Design review of a minibinder against a bacterial DUF3105 domain-containing protein

Target sequence: MKKFLWPTIIIAAVIGAWFWFSRGSENLHFDTIADQGADHVNDIAGVNYNSNPPTSGPHFPVWAKRGAYTQVLSDGYLIHSLEHGYVVISYNCDRLSAGRFIPAVFAHEGEDIATSSASPDLYHLTFTPPAGMSWLTPENPPDKVVDLPERFASAPCQALVDQLTPLLNSYQRLIIVPRPELDVAIALTAWGKIDKMDSFDEARIKAFASSFHNAGPEKTTE

Starting binder, 64 residues: MSPIEERNRAGFDYMMRVLREEGFPLTEEDVRELEAIHEELNRTGDKEKAMADMMAVLFRAAAQ

All structures and binding effects described here were predicted by computer, and none was measured.

Mutant 1. Y14H replaced a tyrosine in the binder's first helix. The starting design, which served as the first reference, could not be placed reliably on the target, so Y14 had no assignable partner. Predicted binding, given Y14H, stayed level. The mutant could not be placed either, so the comparison said little about which ring suited this position. Y14 was kept.

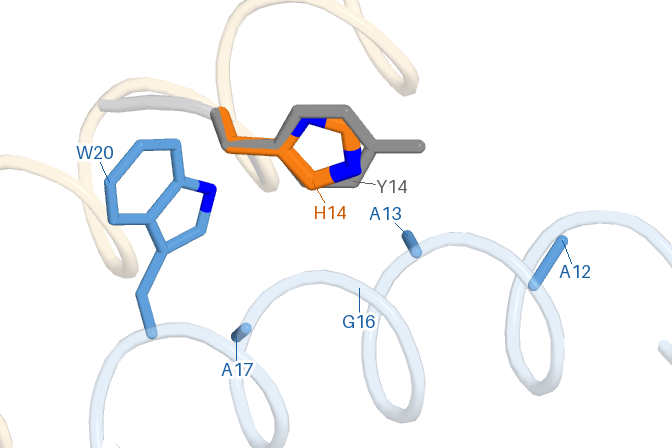
Y14H near target A13, G16, A17 and W20, with the old side chain in gray, the new one in orange and target residues in blue. Only one of the repeated predictions is pictured each time, with dashes for its possible hydrogen bonds; the description keeps to bonds found in a majority of the models.

Mutant 2. I4Y+A10Q changed two first-helix residues, again without known contacts in the reference. For predicted binding, the pair was beneficial, and it became the new reference. The binder now had a defined position, with Y4 lying against target L28, F30, S211 and F212 and forming a backbone-to-backbone hydrogen bond with S211. Q10 found no consistent partner. A broad aromatic ring suits a patch of leucine and phenylalanine, so Y4 was the likelier anchor, although the two replacements were not tested apart.

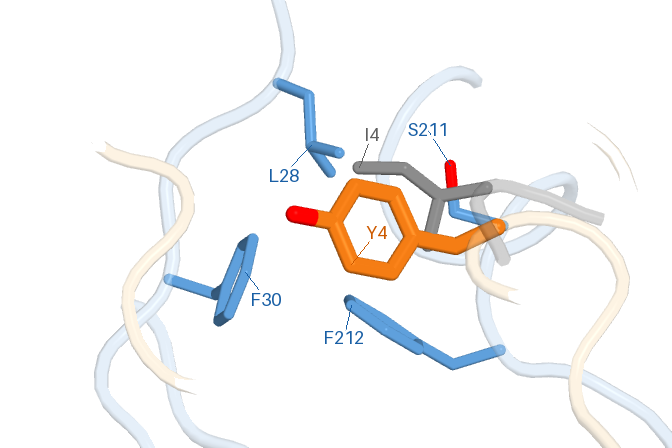
I4Y beside target L28, F30, S211 and F212.

Mutant 3. K47R altered a lysine in the binder's third helix that rested against target S22 and hydrogen-bonded to its backbone. The computed verdict on K47R was improved binding, and it was carried forward. R47 kept those interactions, added a hydrogen bond to the S22 side chain and reached target S25. Elsewhere, binder L19 met target V14, while binder R43 lost touch with target T32. Arginine spreads its hydrogen-bond donors over a wide, flat group, which probably served this serine-rich end of the target's N-terminal helix better than lysine's single amine.

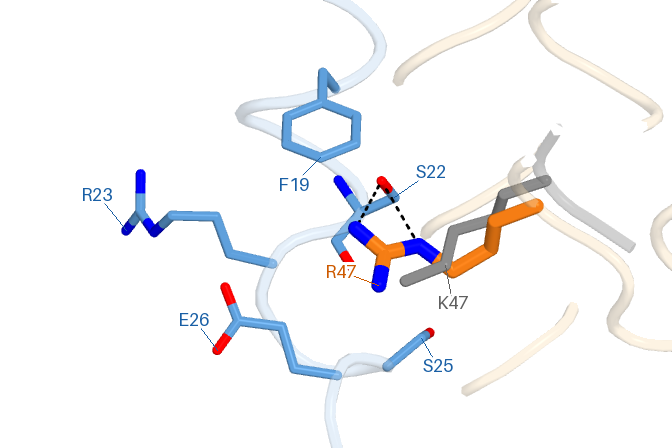
K47R with target F19, S22, R23, S25 and E26.

Mutant 4. P3I+L58Y replaced a first-helix proline that touched target S211 and a third-helix leucine that touched target I11. Modelled binding under P3I+L58Y was severely impaired, and neither was kept. I3 made a backbone hydrogen bond with S211, and Y58 lay against target I10 and V14 instead of I11. Binder R7 lost its hydrogen bonds to target S25 and S211, and binder Y14 left target F21. The bulkier tyrosine may have pushed the binder out of register, or losing proline may have altered the start of the helix; the pair could not distinguish these.

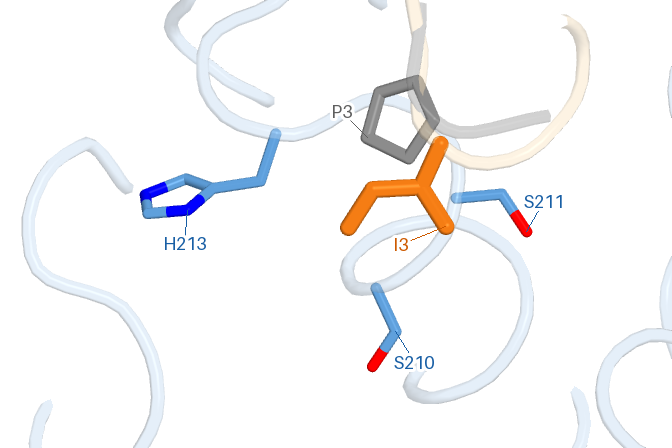
P3I next to target S210, S211 and H213.

Mutant 5. E22Q+G23S+D30H+H38N changed four binder positions. E22, at the end of the first helix, contacted target I10, and G23, in the following loop, grazed target W6. D30 and H38, in the second helix, had no lasting partners. The set left the design a stronger binder in the prediction, and all four entered the reference. Q22 still contacted I10, and the other three made no persistent contact, so the contacts did not explain the gain. Removing two negative charges, one beside a hydrophobic stretch of the target, might have helped.

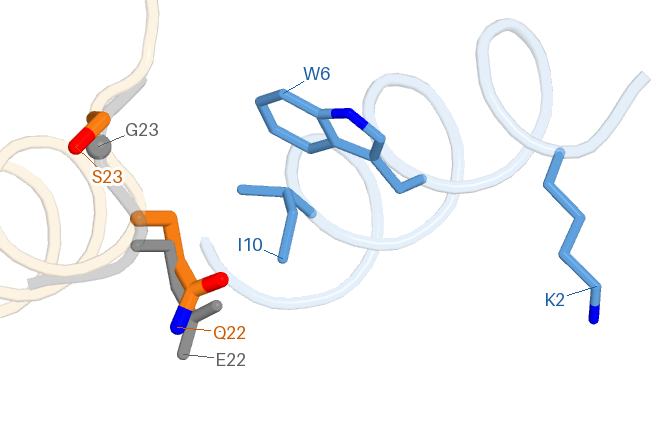
E22Q and G23S near target K2, W6 and I10.

Mutant 6. L19E+M54F replaced a first-helix leucine on target V14 and a third-helix methionine on target W18. Predicted binding, given L19E+M54F, rose, and both were carried forward. F54 spanned target I15, W18 and F19, while E19 touched target I11. Binder Y14, M15 and Q22 gained contacts with target V14, I15 and P7, respectively. Binder R7 lost target G24 and its hydrogen bond to S25, and binder Q10 lost target F21. Phenylalanine was a more natural match for this hydrophobic face than glutamate, but this mutant alone could not assign the credit.

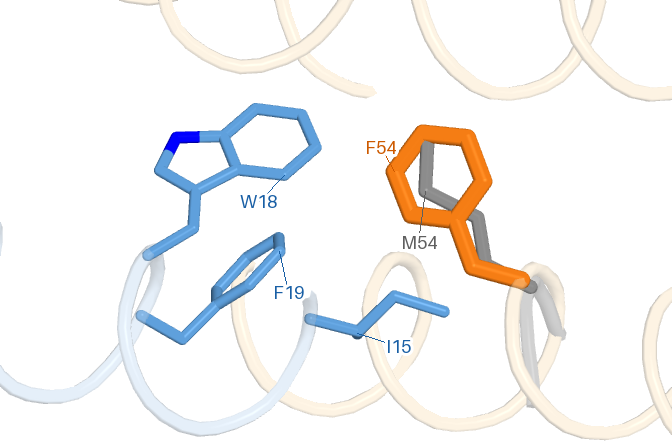
M54F against target I15, W18 and F19.

Mutant 7. M1Q+P3T+F12W+M51Y combined two lightly engaged binder positions with two firmer ones. M1 brushed target K219 and F12 brushed target W18, while P3 sat against target S211 and F212, and M51 against target F19. For predicted binding, the combination was very harmful, and it was discarded. No reliable binding arrangement remained, so there were no new contacts to read. Larger rings at 12 and 51 could have crowded the interface or the binder's core, but no single replacement could be blamed.

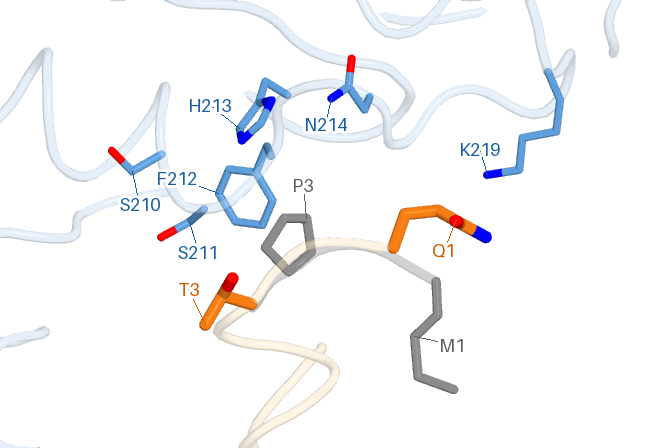
P3T and M1Q, laid onto the reference's pose, with target S210, S211, F212, H213, N214 and K219.

Mutant 8. G11M added a side chain in the middle of the binder's first helix, where glycine only just reached target W18. The computed verdict on G11M was greatly reduced binding, so G11 stayed. M11 contacted target F21, and the binder shifted. Binder R7 moved toward target F21 and R23, giving up its hydrogen bond to S211, while binder Y14 and M15 lost target V14 and I15. Glycine probably left the room that the helices needed to approach closely, and a new hydrophobic contact did not make up for filling it.

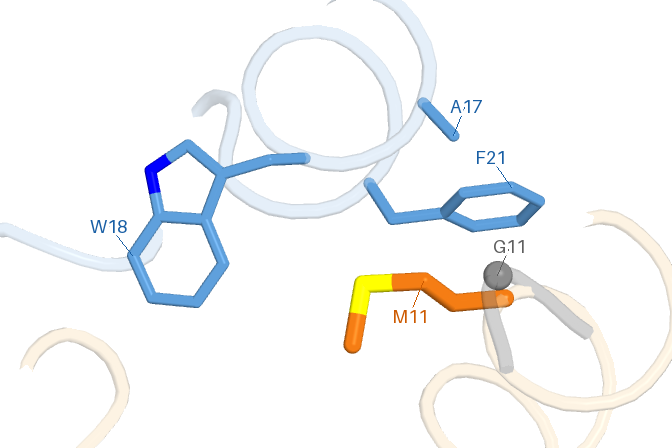
G11M facing target A17, W18 and F21.

Mutant 9. N8Q+L41Y lengthened a first-helix asparagine that skimmed target W18 and replaced a second-helix leucine that lay against target F19. Modelled binding under N8Q+L41Y was heavily impaired, and the reference stood. The mutant could no longer be positioned with confidence. Both replacements added bulk near the target's W18 and F19, so crowding was plausible, though either could have caused it.

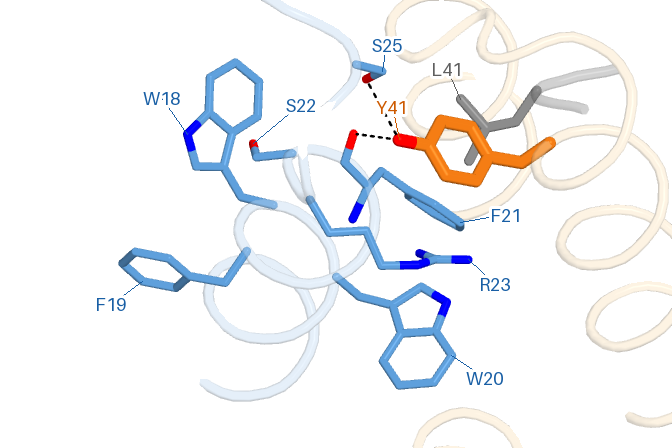
L41Y near target W18, F19, W20, F21 and S22.

Mutant 10. M51A shortened the third-helix methionine that contacted target F19. M51A left the design a much weaker predicted binder and was rejected. A51 made only a glancing contact with target V14, and the binder moved. Binder F24 and F59 gained contacts with target I10 and I11, but binder Y14 and V18 lost target V14, and binder M15 lost target I15. Methionine probably filled a space that held the helices in register. The tyrosine in mutant 7, though not isolated, gave no sign that a bulkier residue would serve instead.

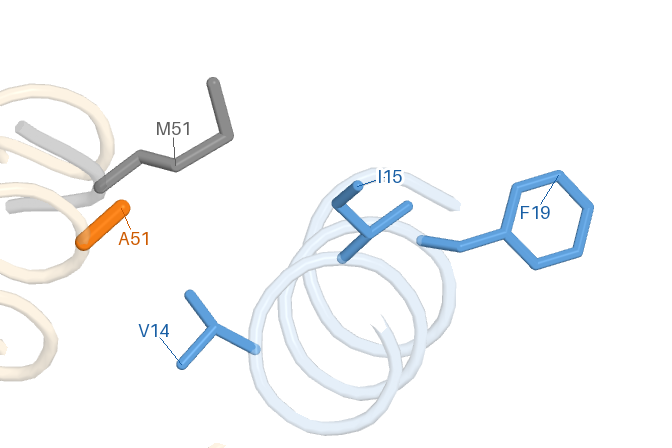
M51A with target V14, I15 and F19.

Mutant 11. P3V+F12N+Y14H+A62Y touched both ends of the binder. P3 had contacted target S211 and F212, and Y14 target V14. F12 had grazed target W18, and A62, in the third helix, had grazed target M1, F4 and T8. Predicted binding, given these replacements, dropped sharply, and none was kept. The model gave no dependable placement, and the cause could not be separated. The level result for Y14H in mutant 1 did not clear it, since that background had no defined interface to lose.

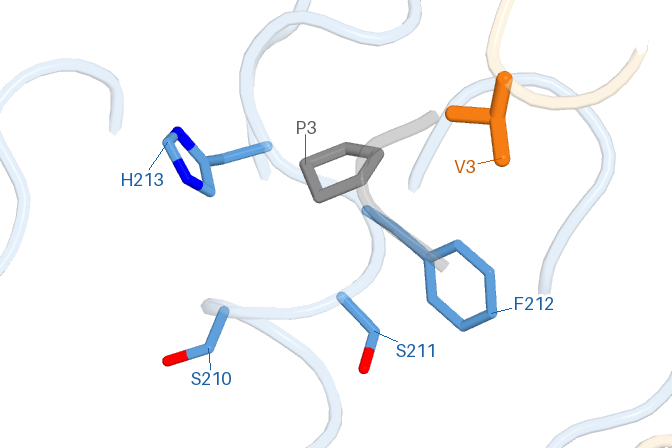
P3V, laid onto the reference's pose, beside target S210, S211, F212 and H213.

Mutant 12. L41F replaced only the second-helix leucine that rested against target F19. For predicted binding, L41F was very harmful, and leucine was retained. As in mutant 9, the binder lost any well-defined position on the target. Phenylalanine is hydrophobic and lacks tyrosine's hydroxyl, so the size or flat shape of a ring was the likelier problem. This also suggested that L41Y could have accounted for the earlier loss.

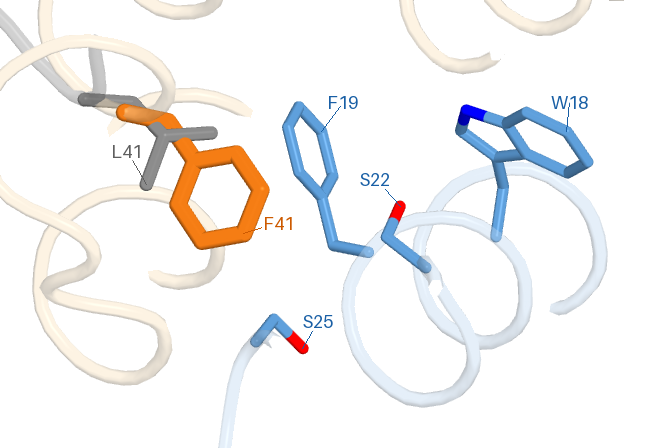
L41F with target W18, F19, S22 and S25.

Mutant 13. M1D put an acid at the binder's N-terminus, where methionine had lightly touched target K219. The computed verdict on M1D was essentially unchanged binding, and it was not adopted. D1 remained only marginally in contact, with target A215 and K219. Binder R47 gained target S25, and binder L41 lost target F19. The chain end was probably too loosely engaged for an opposite charge near the lysine to matter.

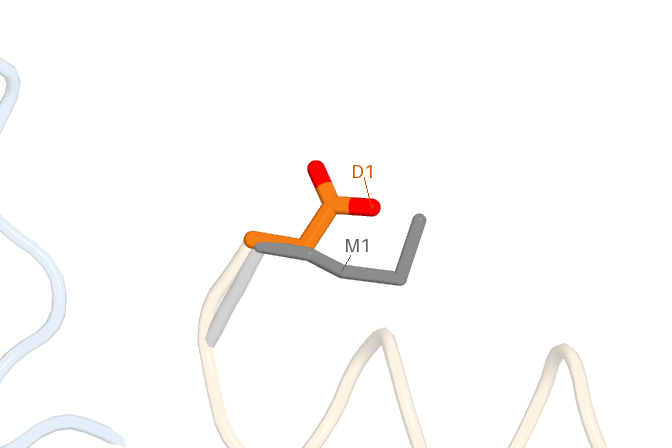
M1D, with no target residue close enough to be drawn.

Mutant 14. E19L restored the original leucine in the binder's first helix, where glutamate had been touching target I11. Modelled binding under E19L was improved, and this became the reference. L19 returned to target V14. Binder R7 regained target G24 and its hydrogen bond to S25, and binder Q10 regained target F21, although binder S2, Y14 and M15 lost target F212, V14 and I15, respectively. Leucine presumably avoided the cost of holding a charge against a hydrophobic helix. The design now differed from mutant 5 only by M54F, which indicated that the phenylalanine had supplied the gain in mutant 6, despite L19E.

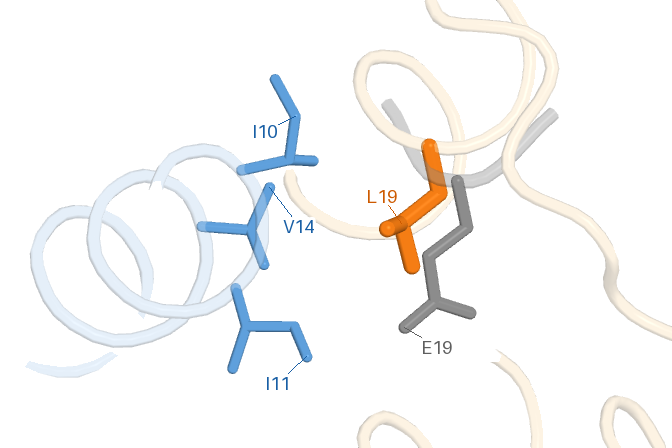
E19L against target I10, I11 and V14.

Mutant 15. F24L+N42S replaced a binder loop phenylalanine that covered target W6, P7, I10 and I11, and a second-helix asparagine at the fringe of target F30 and K193. The pair left the design a far weaker predicted binder and was dropped. L24 reached only W6, while S42 kept the same faint contacts as asparagine. Binder S2 gained target F212, but binder R7, Q10 and R47 lost target G24, F21 and F19, respectively. The lost coverage pointed to F24L as the likelier cause, though it was not tested alone.

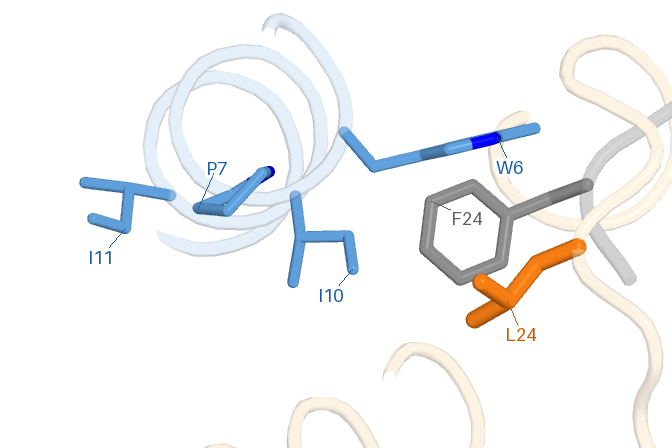
F24L with target W6, P7, I10 and I11.

Mutant 16. R7G+T44F removed a first-helix arginine that touched target G24 and hydrogen-bonded to target S25 and S211, and enlarged a second-helix threonine that skimmed target F30. Predicted binding, given R7G+T44F, fell steeply, and the reference was retained. G7 only brushed target F21, and F44 engaged F30 no better than threonine had. Binder R47 gained a hydrogen bond to the backbone of target F19 but lost S25, and binder Q10 lost F21. Losing the arginine's bridge between distant parts of the target sequence was a plausible cause, as was glycine's tendency to loosen a helix, but T44F could not be excluded.

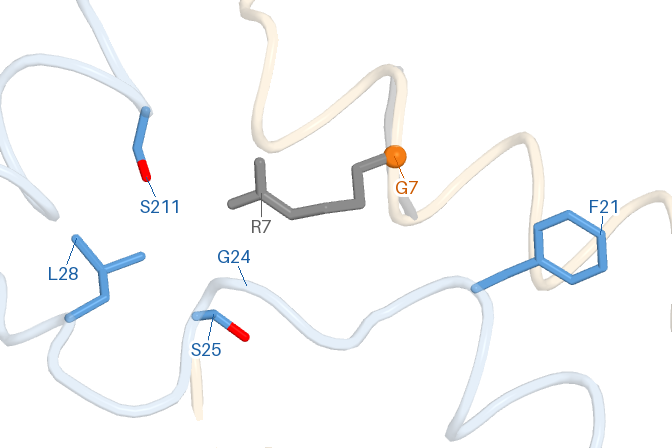
R7G near target F21, G24, S25, L28 and S211.

The best design overall was mutant 14, carrying I4Y+A10Q+E22Q+G23S+D30H+H38N+K47R+M54F. Its interface was modelled with confidence, and its predicted binding was far better than that of the start.

Final sequence: MSPYEERNRQGFDYMMRVLREQSFPLTEEHVRELEAINEELNRTGDREKAMADFMAVLFRAAAQ

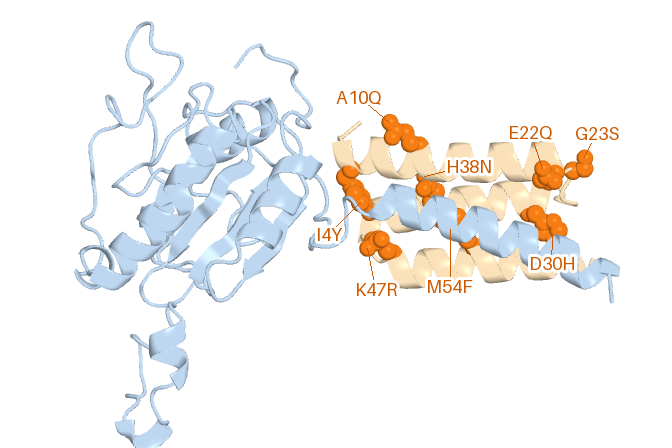
The final complex, with the target in pale blue, the binder in pale orange and side chains that differ from the start as orange spheres.

Against this target, the predictions favored a closely fitted hydrophobic surface along the N-terminal helix. In the final model, binder F24 covered target W6, P7, I10 and I11, with binder L58 and F59 also on I11. Binder M15, V18 and L19 gathered around target V14, and binder L41, A50, M51 and F54 around target W18, with M51 also on I15. Binder Q10 and Y14 met target F21. The clearest preferences were phenylalanine over methionine at 54, leucine over glutamate at 19, leucine over a ring at 41, methionine over alanine at 51 and glycine over methionine at 11.

Beyond that helix, the predictions favored an aromatic at binder position 4, against target L28, F30 and F212, and long hydrogen-bond donors for the serines: binder R47 for target S22, and binder R7 for target S25 and S211. The case for R47 came from a single replacement, whereas Y4, R7, F24 and P3 were supported only by their contacts and by mutants with several changes. The changes to avoid were added bulk at 11 or 41, a charge facing the hydrophobic helix at 19 and a shortened side chain at 51, while an acid at the binder's N-terminus offered no predicted benefit.